Mutational analysis of a minibinder designed against endoribonuclease YbeY

Target, YbeY from Actinomycetota: MTLTCENETSYQIDLEALKAQAEFLFTALQLHADTELSITLVSSADMEELHLEWMQEPGATDILSFPMDELRPSSDPQPGILGDIAICPEFVEADPDRAGMAMTQRMEFLLVHGMLHLIGYDHATEDEYDAMFAFQDELLQQWQGARSAVGGARD

Starting minibinder, 92 residues: RALYLIAVRYGIRNALILAGAADLSFRAFRRLLREDPDLARAYVREGARREIAELERRAREDPENAEAYRRQIEFYRGIDEGLEEYAEELRQ

The two are predicted to dock like this:
């Protein structure tokens, strides 16, 4: 199985929507369609453990990305293992900076963000921050347009 | 359980880099683990030994983060068990 999405929390999150967004992003980022990725929704306690153990940062956070094969956009992509993404819905819901946004919108933003980290984007400097977030906005807009057209999704 | 496997995959990846197997993609390592498990384990064990040594040094030099380093050391000391769990996952 090349793309998996698991929810280890009690939060009700549309996992099929996350998988569809990830597949769209494989295309938009010029990655092979058989690229392997796992997305796991985790509790705050589990996220705190990952955050401390692998990032040396205390406390939970909204998302962590663990790259594997260091895949990059290519005009002739090859199959590979992109990595693992962990998201903490409890932390995301509690985030005051995004109050007023629907949980679906917050999750869509986070997945784009995590995928960009997996292909090597970083925001250690202000210039990297600006470039990454500009590209994030473009990808998010493309997904939102595609989501409306493909799903026939009615609000 | 998915949490543990995330840590196992990432820990193995880091171990392979430290063991000098950086040219081996994780996808290729997965094939090696199936086809020559003794060799795959040897790479992971060597990387884990090197990682533990570095983490022990950091724990002495950076006591503020000592808990994080000790947890990673414990993880790598159990890497054989982690590798077996990952191999079992691949056999499904």
């Amino acid at each position: 199985m090349t793309l998996t999405c698991e929810n280890e929390t009690s939060y009700q999150i549309d996992l099929e929507a996350l998988k569809a967004q990830a597949e769209f992003l494989f295309t938009a980022l010029q990655l092979h369609a058989d690229t392997e990725l796992s997305i796991t929704l985790v509790s705050s306690a589990d996220m705190e453990e990952l955050h401390l153990e692998w990032m040396q940062e205390p406390g939970a956070t909204d998302i962590l990305s663990f790259p594997m094969d260091e895949l990059r956009p290519s005009s002739d992509p090859q199959p590979g293992i992109l990595g693992d993404i962990a998201i903490c819905p409890e932390f995301v819901e509690a985030d005051p900076d995004r109050a007023g946004m629907a949980m679906t919108q917050r999750m869509e933003f986070l997945l784009v963000h995590g995928m960009l980290h997996l292909i090597g984007y970083d925001h250690a400097t202000e210039d990297e921050y600006d470039a990454m977030f500009a590209f994030q906005d473009e990808l998010l807009q493309q997904w939102q347009g595609a989501r409306s057209a493909v799903g026939g999704a009615r609000d | 359980r998915a949490l543990y496997l995330i840590a196992v995959r990432y820990g193995i990846r880091n171990a392979l880099i430290l063991a000098g197997a950086a040219d081996l993609s994780f996808r290729a390592f997965r094939r090696l683990l199936r086809e020559d498990p003794d060799l795959a384990r040897a790479y992971v064990r060597e990387g884990a030994r090197r990682e533990i040594a570095e983490l022990e040094r950091r724990a002495r030099e950076d006591p503020e983060n000592a808990e994080a380093y000790r947890r990673q050391i414990e993880f790598y000391r159990g890497i054989d068990e982690g590798l077996e769990e990952y191999a079992e996952e691949l056999r499904q």

The target site combined hydrophobic residues (Leu50, Trp54, Phe66, Met68, Ile81) with many acidic ones. Binder helix 1 lay across Leu50, Trp54, Phe66 and Asp84, helix 2 met the loops carrying Met68 and Ile81, and helix 4 approached Glu53, Trp54 and Gln56. Nothing was measured; all structures and binding effects were model predictions. Every mutation was in the binder, and each round started from the best design so far, the baseline.

Round 1. A7R, R13P and S25T were introduced together. Ala7 had rested on target Trp54, and Ser25 had grazed Asp69. Arg13 had paired with target Glu70 and hydrogen-bonded to the backbone of Pro67 and Met68. The variant ranked lower and was dropped. Arg7 formed salt bridges with target Glu49 and Glu53, but Pro13 and Thr25 made no lasting contact, and the binder shifted. Proline cannot donate arginine's hydrogen bonds and may also have distorted helix 1.

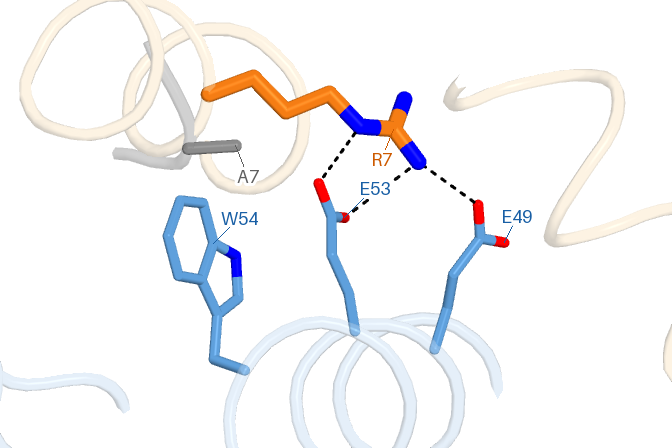
A7R is shown with target Glu49, Glu53 and Trp54 (old side chain gray, new orange, target blue). These views use one predicted model apiece and draw its polar contacts as dashes; the text counts only contacts that most of the models share.

Round 2. I6S and R30E replaced an isoleucine lying against target Phe66 and Asp84, and an arginine paired with Glu36 and touching Ile81. The predicted effect was strongly negative, and the baseline stood. Ser6 hydrogen-bonded to target Asp84 but left Phe66, while Glu30 only brushed Ile81. Lost hydrophobic packing, repulsion from target Glu36, or both could have been responsible.

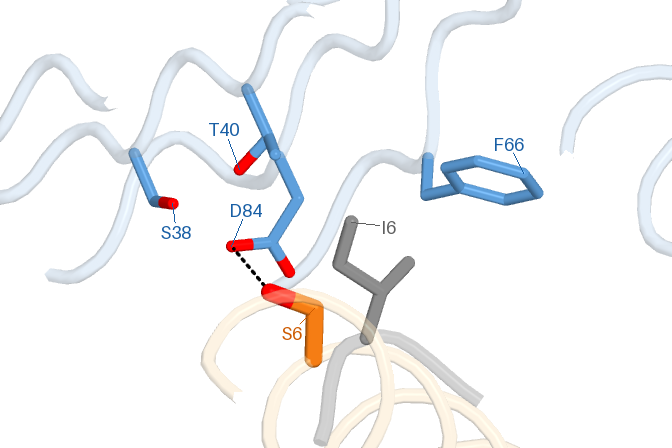
I6S is shown with target Ser38, Thr40, Phe66 and Asp84.

Round 3. S25H and R30Y altered the serine near target Asp69 and the arginine paired with Glu36. This was a much poorer predicted binder and was discarded. His25 packed against target Asp69, Tyr30 retained Ile81, and binder Arg27 took over the salt bridge to Glu36. Either ring may have fitted badly, but the contacts did not explain so large a decline.

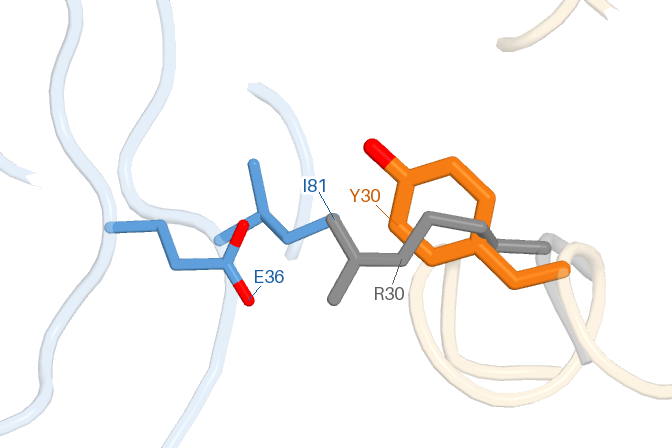
R30Y is shown with target Glu36 and Ile81.

Round 4. Y10F and F26L changed two aromatic residues. Tyr10 had lain against target Trp54 and Phe66, and Phe26 against Met68, with a backbone hydrogen bond to Asp69. The variant was predicted to bind more weakly and was not kept. Those contacts survived, and Phe10 added target Met68 while Leu26 added Ile81. The tyrosine hydroxyl or the ring at position 26 may have contributed something the contacts did not reveal.

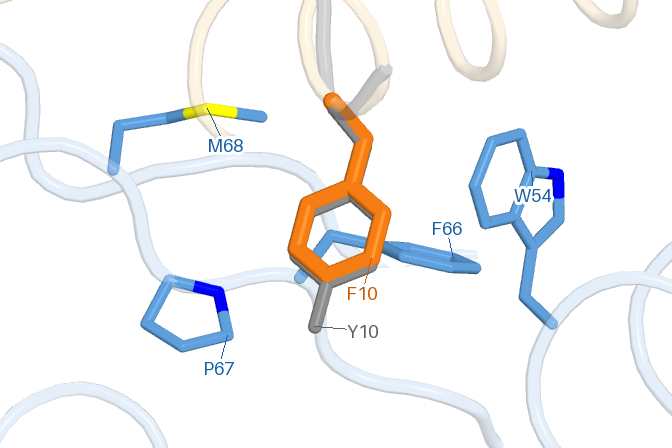
Y10F is shown with target Trp54, Phe66, Pro67 and Met68.

Round 5. A2S and R13K followed. The Ala2 backbone had hydrogen-bonded to target Glu8, and Arg13 had engaged Pro67, Met68 and Glu70. The ranking hardly moved, and the baseline was retained. Ser2 added hydrogen bonds to target Glu6 and Glu8, whereas Lys13 still reached Pro67 and Met68 but lost Glu70. The gain and loss may have cancelled, or both may have been minor.

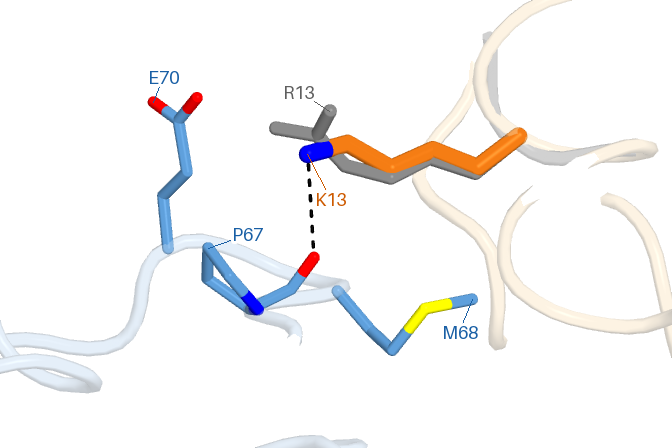
R13K is shown with target Pro67, Met68 and Glu70.

Round 6. A2G and Y10G removed the side chains of Ala2, beside target Glu8, and Tyr10, on Trp54 and Phe66. The pair was predicted to be harmful and was rejected. The Gly2 backbone bonded to target Glu6 and Glu8, but Gly10 scarcely reached Trp54, and binder Ala7 lost it too. Uncovering the aromatic patch was a plausible cause, as was glycine's tendency to loosen helices.

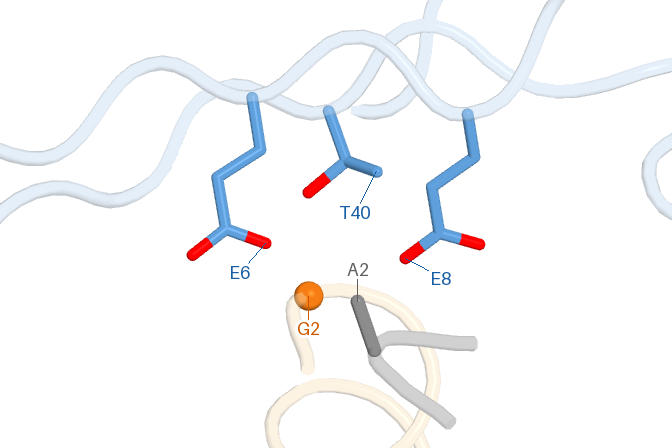
A2G is shown with target Glu6, Glu8 and Thr40.

Round 7. L3A and A68G shortened Leu3, which had touched target Asp46 and Leu50, and Ala68, which had touched Gln56. The variant ranked higher and became the baseline. Ala3 kept both partners, while Gly68 made only glancing contact. Binder Ala2 now packed against target Glu8, and binder Tyr69 against Gln56. Less bulk may have let neighbouring residues settle closer, although neither mutation was tested alone.

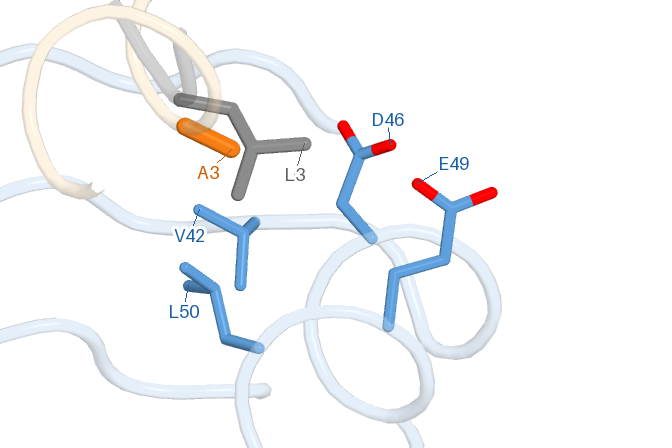
L3A is shown with target Val42, Asp46, Glu49 and Leu50.

Round 8. A3G and F26I modified the residues facing target Asp46 and Leu50, and Met68 and Asp69, respectively. They were predicted to be harmless but brought no gain and were not adopted. Gly3 almost lost contact, whereas Ile26 spread over target Met68, Asp69 and Ile81, and binder Ile6 reached Leu50. The added packing may have offset the missing methyl group.

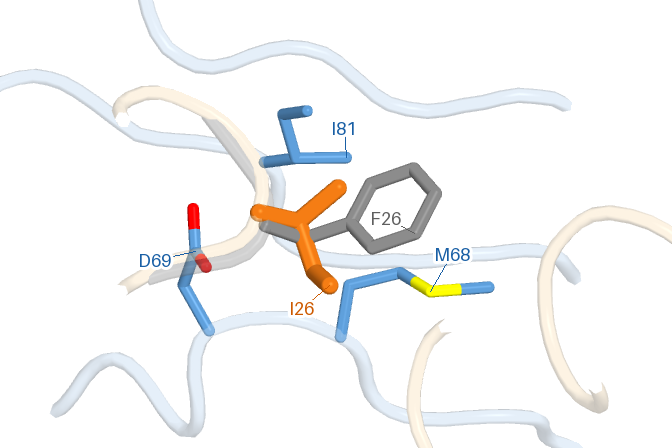
F26I is shown with target Met68, Asp69 and Ile81.

Round 9. Y10V replaced the ring on target Trp54 and Phe66, and G68V enlarged a glycine that had skimmed Leu52, Glu53 and Gln56. Predicted binding weakened, so the baseline stayed. Val10 kept both aromatic partners and Val68 met target Leu52, but binder Tyr69, Arg71 and Gln72 lost packing against Gln56, Leu52 and Glu53, respectively. Valine may have been too small at position 10 and too bulky at position 68.

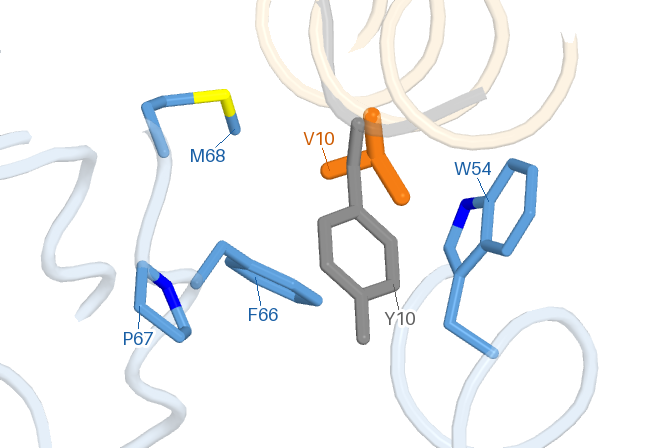
Y10V is shown with target Trp54, Phe66, Pro67 and Met68.

Round 10. I6V, A7N and R71Y were combined. On the target, Ile6 had contacted Phe66 and Asp84, Ala7 had contacted Trp54, and Arg71 had lain along Leu52 and Glu53. The result, a poorer predicted binder, was set aside. Val6 kept its partners, and Asn7 exchanged packing on target Trp54 for a hydrogen bond. Tyr71 lost target Glu53, as did the hydrogen bond from binder Gln72. A looser fit along this target helix was a possible cause.

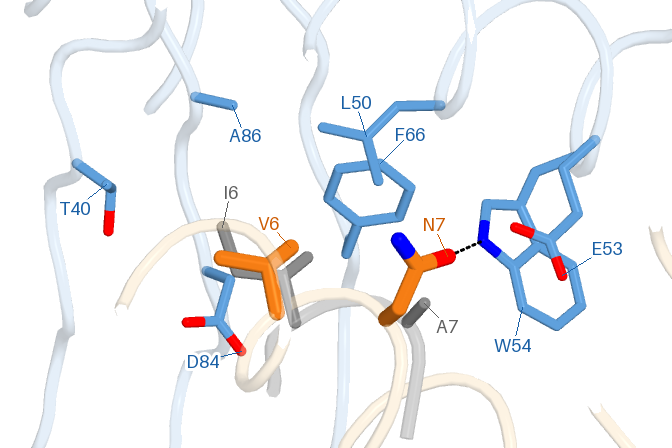
I6V and A7N are shown with target residues including Glu53, Trp54, Phe66 and Asp84.

Round 11. A7S changed the alanine on target Trp54, while L18A and E51M changed residues without stable target contacts. The variant was predicted to bind more tightly, and all three mutations were carried forward. Ser7 stayed against target Trp54 and hydrogen-bonded to it and Glu53, and binder Ile6 gained Leu50. Serine was probably small enough to add polar bonds without sacrificing packing. Ala18 and Met51 remained off the interface, but indirect contributions could not be excluded.

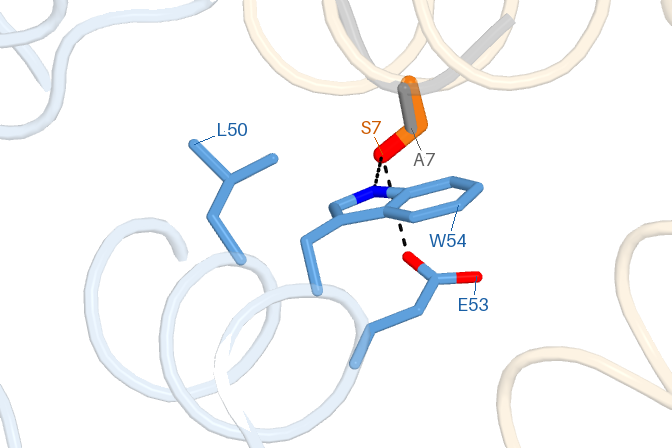
A7S is shown with target Leu50, Glu53 and Trp54.

Round 12. R30S removed the arginine engaging target Glu36 and Ile81, and E67I replaced a glutamate resting on Leu52. The predicted effect was neutral, leaving the baseline unchanged. Ser30 only grazed target Ile81, and Ile67 kept Leu52. The salt bridge therefore appeared dispensable, unless Ile67 compensated for it.

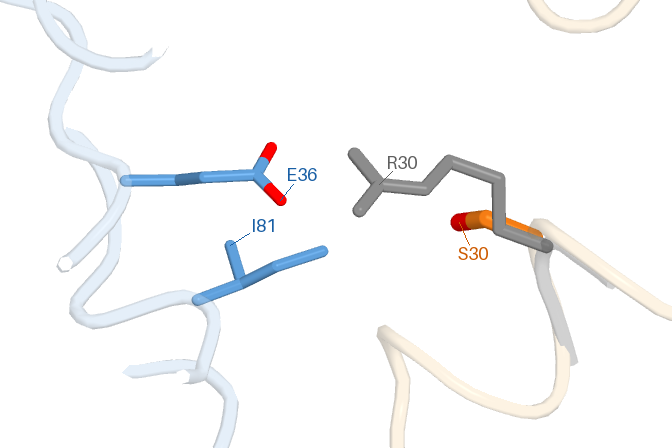
R30S is shown with target Glu36 and Ile81.

Round 13. R27Q and E67V altered Arg27, which had stretched along target Pro79, Gly80 and Ile81, and Glu67, on Leu52. The variant ranked about level with the baseline and did not replace it. Gln27 kept Ile81 and gained a backbone hydrogen bond to target Asp69, and Val67 stayed on Leu52. Neither original charge seemed essential.

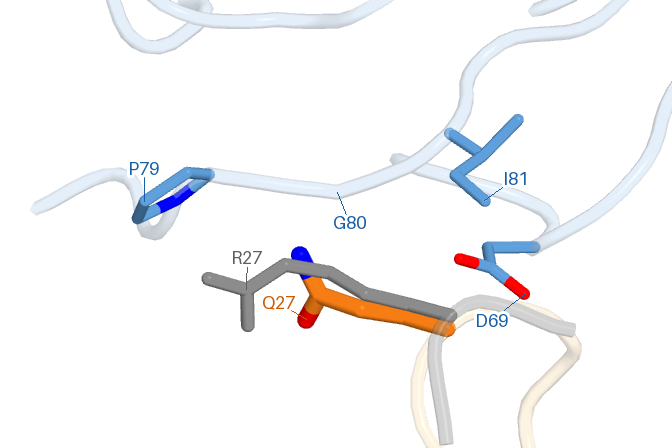
R27Q is shown with target Asp69, Pro79, Gly80 and Ile81.

Round 14. F26I and R30Y replaced the phenylalanine on target Met68 and the arginine paired with Glu36. The combination ranked lower and was dropped. Ile26 again covered target Met68, Asp69 and Ile81, Tyr30 touched Ile81, and binder Arg27 paired with Glu36. Because F26I and R30S had each appeared in a neutral round, tyrosine's bulk was the likelier liability.

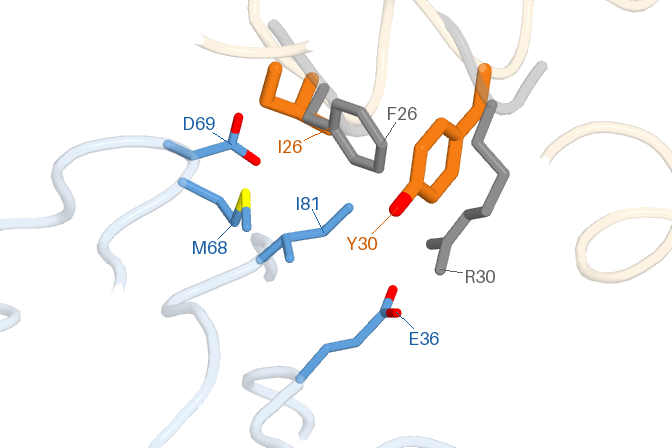
F26I and R30Y are shown with target Glu36, Met68, Asp69 and Ile81.

Round 15. L5R and F75L changed Leu5, which had no persistent target contact, and Phe75, which had leaned on target Trp54. This gave a better predicted binder and a new baseline. Arg5 formed a salt bridge with target Glu6, and Leu75 kept Trp54. Binder Ala2, Ala3 and Phe26 gained packing against target Thr40, Leu50 and Ile81, respectively. The new charge pair may have anchored the start of helix 1, although its effect was not separated from that of F75L.

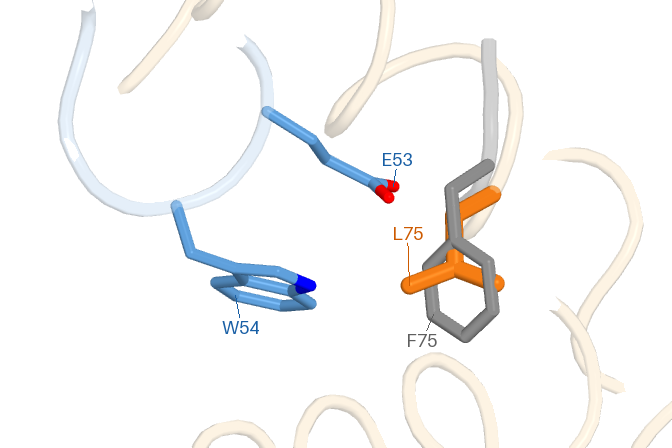
F75L is shown with target Glu53 and Trp54.

The best design carried L3A, L5R, A7S, L18A, E51M, A68G and F75L. It ranked far higher than the start, and its interface was predicted with confidence.

Final sequence: RAAYRISVRYGIRNALIAAGAADLSFRAFRRLLREDPDLARAYVREGARRMIAELERRAREDPENAEGYRRQIELYRGIDEGLEEYAEELRQ

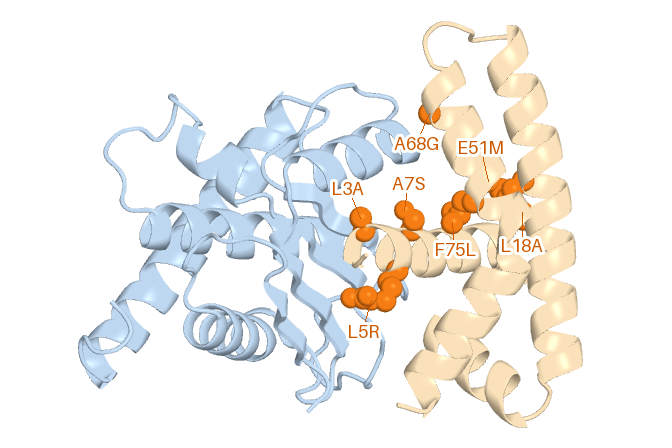
The final complex is shown with the target pale blue, the binder pale orange and side chains differing from the start as orange spheres.

Overall, the predictions favored hydrophobic cover for target Leu50, Trp54 and Phe66, supplied by binder Ile6, Tyr10 and Leu75, with phenylalanine or isoleucine at position 26 against target Met68 and Ile81. Small residues suited the close approaches: alanine at binder position 3, serine at 7 and glycine at 68. Around this core, binder Arg5, Arg9 and Arg13 matched target Glu6, Asp84 and Glu70, while binder Arg71 and Gln72 held target Glu53. Binder positions 27 and 67 were tolerant. With the caveat that mutations were always tested in combination, the predictions disfavored replacing Tyr10, shrinking Ile6, and placing arginine or asparagine at position 7, proline at 13, glutamate or tyrosine at 30, or valine at 68.